Designing a minibinder against a phage-related protein from Pseudomonadota

The most distinctive residue at this site is a tryptophan on one of the target's β-strands, with a helix on one side and an open strand edge nearby. The target is a phage-related protein from Pseudomonadota, and the binder has 84 residues. Every structure here, and every gain, loss or tie, is estimated by computation rather than measured.

Target sequence: MQNTILALDLGTTTGWALMTRDGSITSGTESFKPHRFEGGGMRFLRFKRWLTEIKQTSDGIDAVYFEEVRRHLGVDAAHAYGGFMAQLTAWCEHHQIPYQGVPVGTIKKHATGKGNASKGEMIAAAKARGHLPADDNEADALALLHYALRLQEV

Starting binder: RLSTAFRILLLYLRRAAAPPADGDDDTSRVRTEFPVKDPDGDPEVEEFDLEIKRRGKRRRIKLKRRRRGDDDDDEIEVDVDDDD

Folding the sequences together gives this model.
């Protein structure tokens, strides 16, 4: 039986990748863009609802990995990332699911051999593994998933 | 029993069918990869790419099926009005 592992590239558009118990990989992107006329916390409620739906559909999640970002891309992006990370880690604690942040450079080096790989190189790495990611968010999540699967092989 | 990968695809299809809570735009994508039976060494993968875009009371649902090799074959695109 395969461990269910969820890998996340957090943000307003979140890339995600999931190893299922039956050994399949599913991946995609999910938008948590604020809707007009809603409170600022609603995007985080939608994010937690999405996590719970994935967990229920997968009959549980054994571990969550997320891309750890330390550089600012801008104030709004940093605040969004921090908010999603806070919601994710609190959700994991509530459900007693192990979680781990993985530095961006580590993910890139594992996927491409370069700690500073471009978005095109990350997409190419996912394609070389047989995936067809729609964008760099999905490609980064897939790369993180494969890194996490390598760690679980112990 | 249905595989977890199919159940996730069905989750997204059910979300596409549900009445929207708000009138604002939203986008969801799911890509599901299945091994197909092929003992030739390299596993073949059949892929389903589902995209759901919502703009107000309209949704566009795009489903693309692709297989390793020659792959642009099966694409279905449906526009749905939620008020009709």

In the starting model, the binder's first helix lies across target W16 and the helix bearing E53 and T57. Its first strand pairs with target I25, S27 and T29, extending the sheet. Each round mutates the current lead, initially this design, and is compared with it.

Round 1. E33L/R66H changes binder E33, which pairs backbones with target I25 and hydrogen-bonds to H131, and binder R66, which rests against target L132. Predicted affinity is lower, and no reliable pose emerges. Leucine cannot make a side-chain hydrogen bond and histidine has less reach than arginine, so either could be responsible.

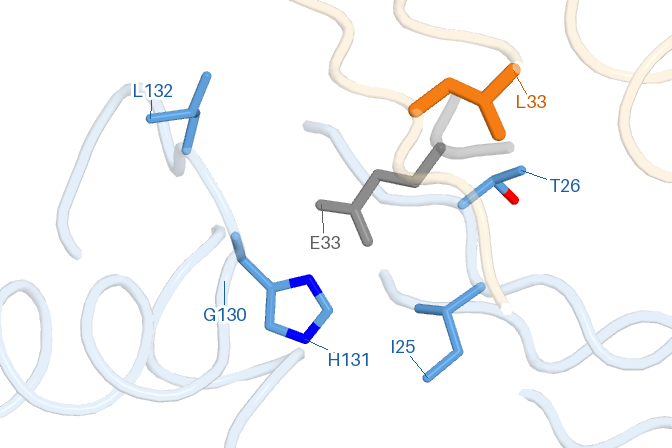
E33L near target I25, H131 and L132, with the old side chain gray, the new one orange and target residues blue. Each close-up shows one of several predicted models, with close polar atoms joined by dashes; the text follows the consensus of the predictions, so the two can differ.

Round 2. In R31A/P35E, binder R31 starts with backbone bonds to target T26 and S27, contact with L132 and a salt bridge to E138, while binder P35 grazes target S24. The pair is predicted to bind worse, and its placement is uncertain. Losing arginine's reach or proline's rigidity could explain it.

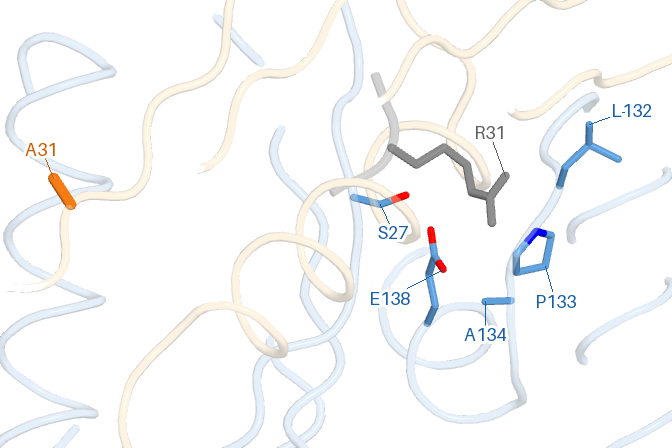
R31A, overlaid on the earlier pose, near target S27, L132 and E138.

Round 3. L11D/R54L replaces binder L11, which leans on target E53, and R54, which has no lasting target contact. This is expected to hurt, and the model finds no convincing arrangement. An aspartate beside target E53 might be repelled, though R54L could also contribute.

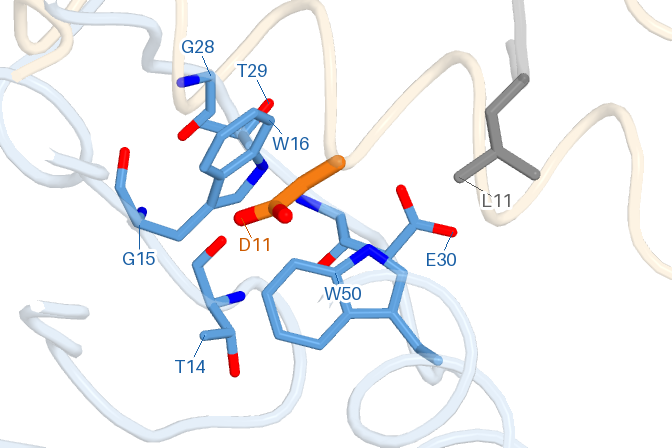
L11D, overlaid on the earlier pose, with target W16, E30 and W50.

Round 4. I8V/E47D shortens binder I8, which sits against target T57, and binder E47, which touches target L132. The changes are predicted to destabilize the complex, leaving the pose unresolved. Each removes just one carbon, so these contacts may depend on reach.

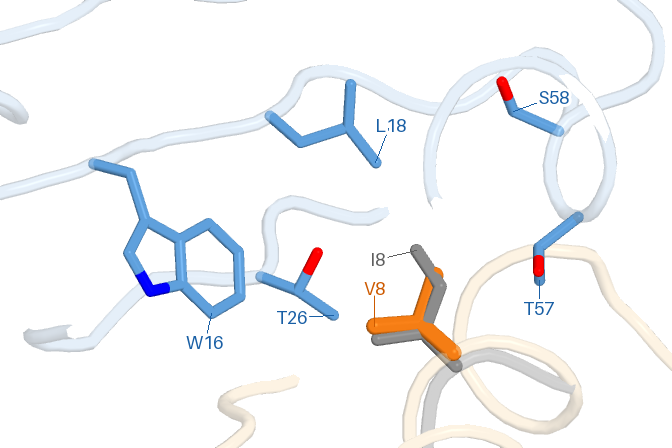
I8V with target W16, L18 and T57.

Round 5. T4K/D25N alters binder T4, nestled against target T20 and S58, and D25, a loop residue without a consistent partner. Predicted affinity is lower, with no dependable pose. Lysine may be too long for the spot, but its effect cannot be separated from that of D25N.

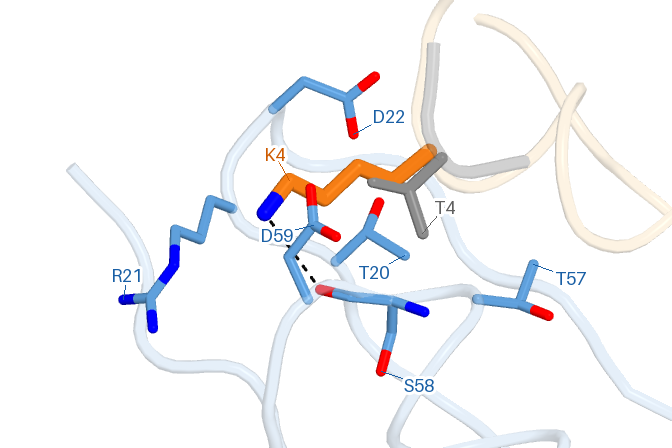
T4K with target T20, S58 and D59.

Round 6. R15W/R31K replaces two binder arginines: R15, salt-bridged to target E30, and R31, which reaches target L132 and E138. The variant is predicted to bind worse and cannot be placed with confidence. Tryptophan gives up the charge, and lysine lacks arginine's flat, hydrogen-bonding tip; either loss might matter.

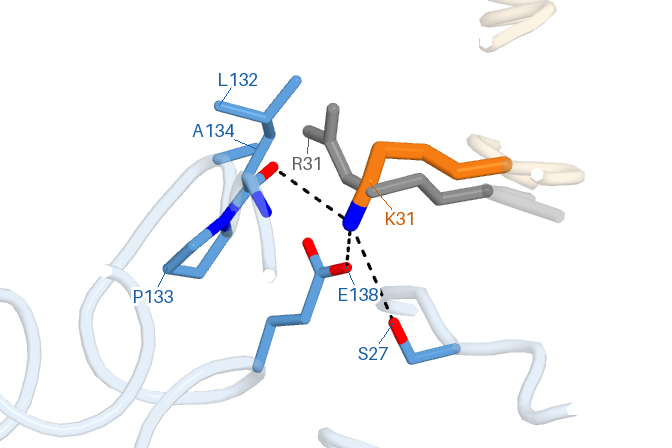
R31K with target S27, L132 and E138.

Round 7. T32S/F34V acts on the binder's pairing strand, where T32 hydrogen-bonds to target T26 and F34 makes no stable contact. Predicted affinity is much higher, and this becomes the current lead. Binder S32 keeps the bond and also presses against T26, V34 brushes target S24, and binder P35 settles onto target G23 and S24. Hydrogen bonds to target T26, T29 and E30 disappear from earlier in the binder strand. Smaller side chains may let the far end lie closer, though neither mutation can take sole credit.

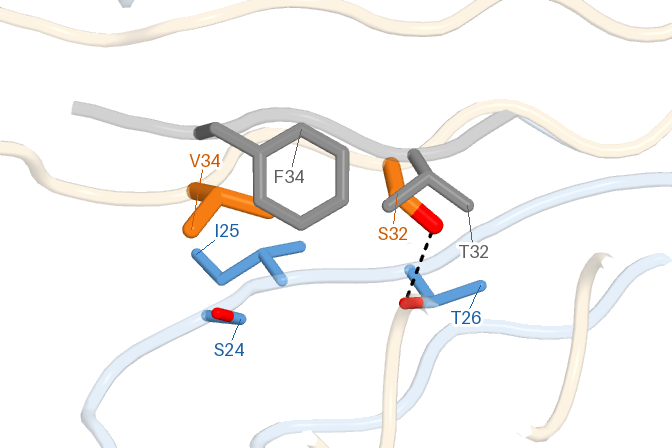
T32S/F34V beside target S24, I25 and T26.

Round 8. D22S/R29H changes binder D22, which lies against target H35, and binder R29, which in this lead touches target A134, hydrogen-bonds to the L132 backbone and forms a salt bridge with E138. The pair is predicted to bind far worse. Binder S22 adds a hydrogen bond to H35, while H29 keeps A134, pairs with target T29 and hydrogen-bonds to E138. The lost salt bridge and L132 bond could matter in this background, but the cause is not isolated.

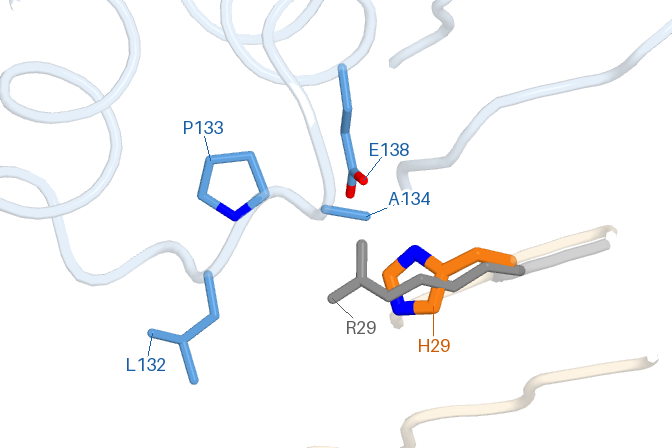
R29H with target L132, A134 and E138.

Round 9. D22S/S28T again replaces the binder aspartate beside target H35, along with S28, which now has no regular partner. The combination is predicted to stabilize the complex and is carried forward. Binder S22 still touches H35 and T28 gains nothing, so contacts do not explain the result. Less negative charge near target E38, or threonine's preference for strands, might help.

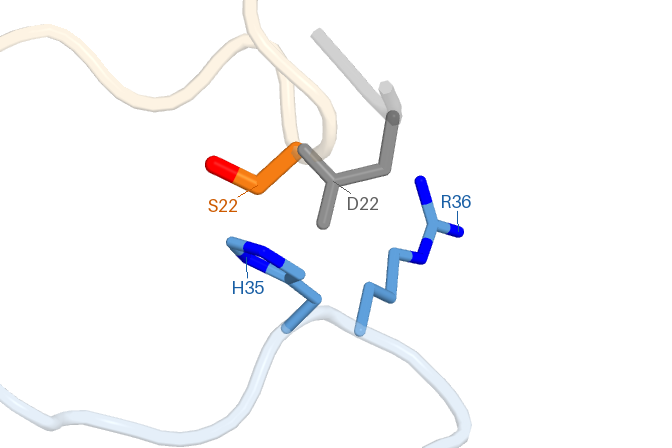
D22S near target H35 and R36.

Round 10. Y12F/D24N removes the hydroxyl of binder Y12, which lies against target W16 and E30 and hydrogen-bonds to E30 and W50; binder D24 has no persistent contact in this lead. Predicted affinity is lower. F12 touches target W16 and I54 but loses the hydrogen bonds, and N24 only skims target P34, H35 and R36. New contacts from binder I8 to target L18 and binder R15 to target E53 do not compensate. The missing hydroxyl is the likelier cause.

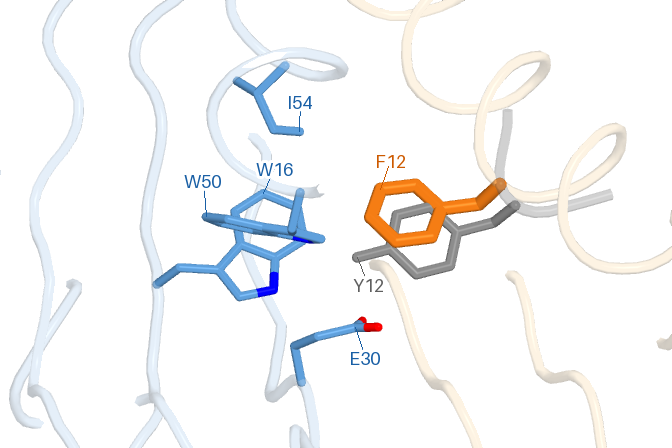
Y12F among target W16, E30, W50 and I54.

Round 11. V78I enlarges a residue in the binder's fourth strand that makes no sustained target contact. Predicted affinity is about the same, so the lead stands. I78 also stays clear of the target, although binder S22 picks up a hydrogen bond to target H35.

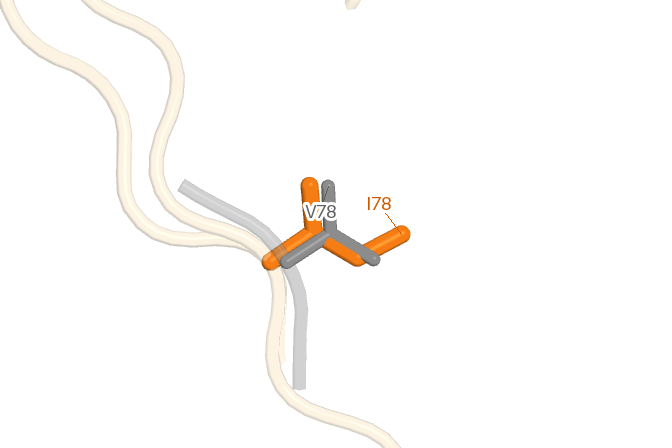
V78I, with no target residue close enough to draw.

Round 12. S22N/P35E changes binder S22, against target H35, and binder P35, against target G23 and S24. This is expected to hurt badly, and no credible pose remains. Both variants containing P35E have lost ground, which suggests proline suits this spot, but each includes a second mutation.

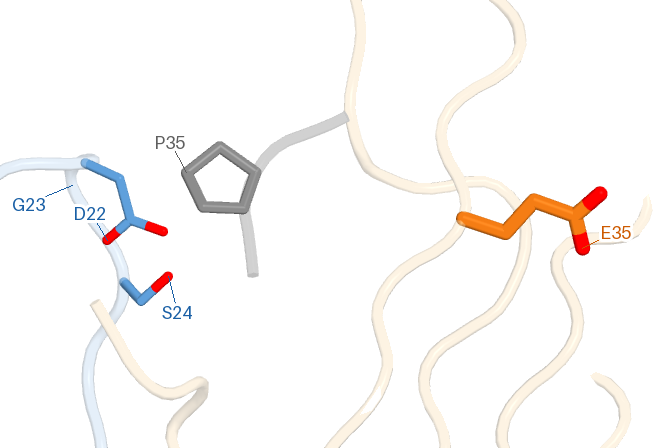
P35E, overlaid on the earlier pose, near target D22, G23 and S24.

Round 13. D73E lengthens an acidic binder loop residue with no steady hold on the target. It is predicted to bind better and becomes the current lead. E73 makes no lasting contact either, so the interface offers no explanation.

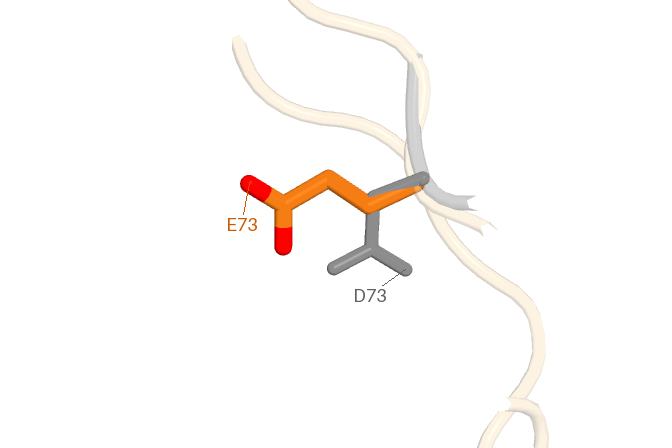
D73E, with no target residue within drawing range.

Round 14. R29H/D81E changes binder R29, which now touches only target A134, and D81, a tail residue without a regular partner. Predicted affinity is much lower, and the pose is indeterminate. This round alone cannot say which mutation is responsible.

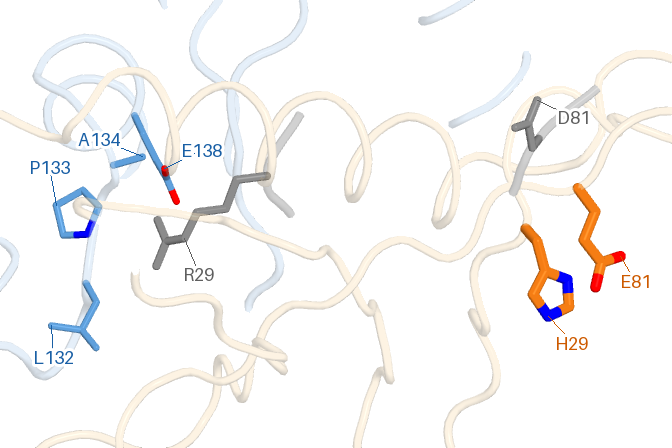
R29H/D81E, overlaid on the earlier pose, with target L132, A134 and E138.

Round 15. T4A/R29H trims binder T4, against target T20 and S58, and replaces binder R29, against target A134. The predicted effect is neutral, and neither is kept. A4 and H29 preserve those contacts, and H29 adds a hydrogen bond to target E138. Both may be tolerated, or their effects may cancel.

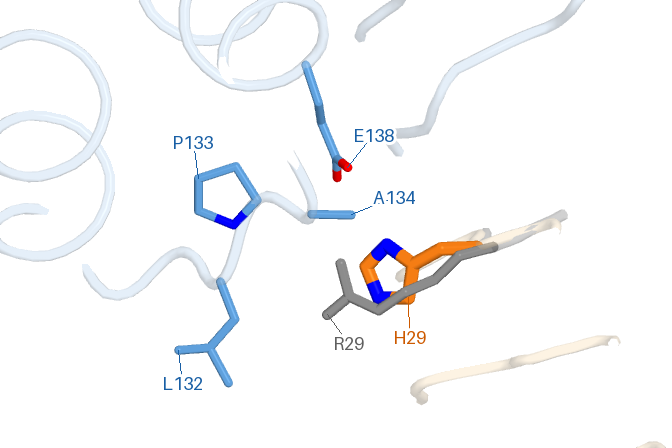
R29H with target P133, A134 and E138.

Round 16. R29H comes alone, at the binder position resting on target A134. Predicted affinity is essentially unchanged, and arginine stays. H29 holds the same contact, so arginine seems dispensable in this lead. That casts suspicion on D81E in round 14 and suggests that round 8 depended on its background.

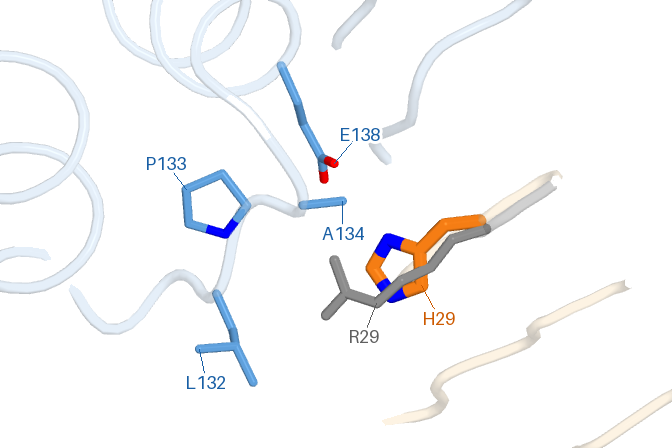
R29H beside target L132, A134 and E138.

Round 17. E51V removes a charge from the binder's second strand, at a position with no consistent target contact. It is predicted to destabilize the complex severely, and no trustworthy pose results. Contacts do not account for this; the glutamate may support the binder's own fold.

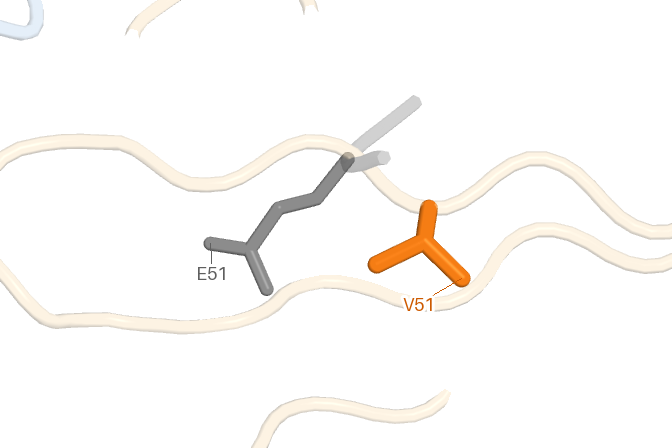
E51V, with no target residue near enough to show.

Round 18. D81E on its own lengthens the binder tail aspartate, which lacks a steady partner. The variant is predicted to bind far worse. E81 gains no stable contact, so the reason is unclear, but this mutation could be enough to explain round 14.

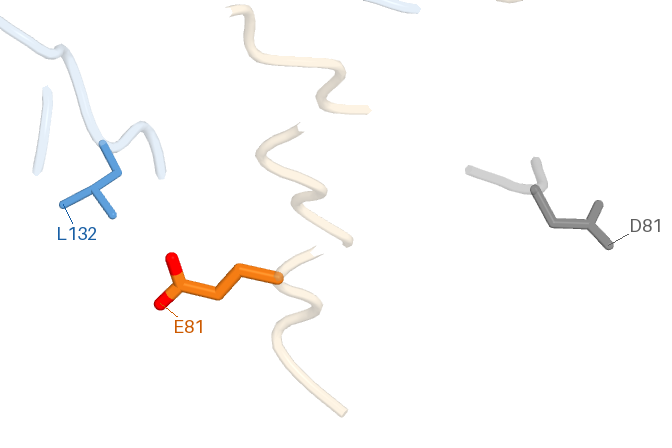
D81E near target L132, with the old binder overlaid on the new pose.

Round 19. T4A alone shrinks the binder residue lying against target T20 and S58. Predicted affinity holds about level, and threonine stays. A4 keeps both contacts, suggesting that a small side chain suffices without a hydroxyl.

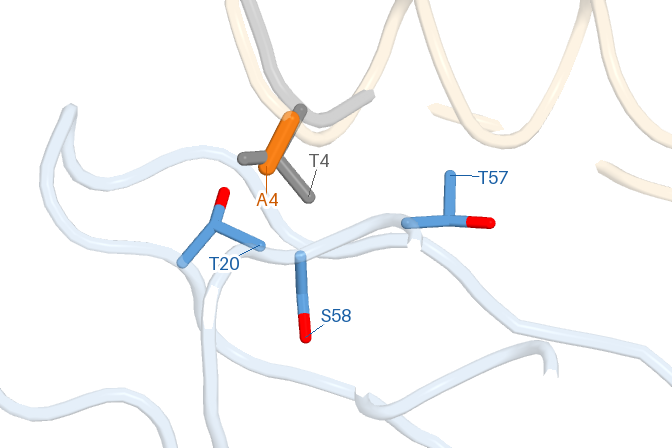
T4A with target T20, T57 and S58.

The best design overall is the round 13 lead, carrying D22S/S28T/T32S/F34V/D73E. It is predicted to bind far better than the start, with a confidently modelled interface.

Final binder: RLSTAFRILLLYLRRAAAPPASGDDDTTRVRSEVPVKDPDGDPEVEEFDLEIKRRGKRRRIKLKRRRRGDDDEDEIEVDVDDDD

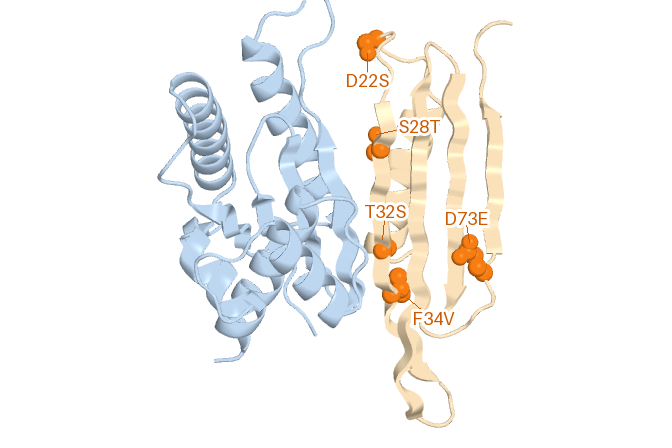
The final complex, with the target pale blue, the binder pale orange and side chains that differ from the start as orange spheres.

The predictions favor a binder that combines helix packing with strand pairing. On the helix, they favor threonine or alanine at position 4 against target T20 and S58, hydrophobic I8 and L11 against target T57 and E53, and arginines at 7 and 15 for target D59 and E30. Binder Y12 offers a ring to target W16 and a hydroxyl to E30 and W50.

On the strand, binder V30 covers target W16, while R31 and E33 pair with target S27 and I25 and reach L132 and H131. Small residues at binder 32 and 34, followed by P35, suit the target stretch from G23 to T26. Position 29 accepts arginine or histidine in the final background. In the loops, binder S22 meets target H35 and binder R68 meets target G130.

The clearest mutations to avoid are E51V and D81E, each predicted to hurt badly alone despite making no steady target contact. The predictions also disfavor lysine at binder 4, acids at 11 or 35, shortening I8, and replacing Y12, R15, R31 or E33, although that evidence comes entirely from paired mutations.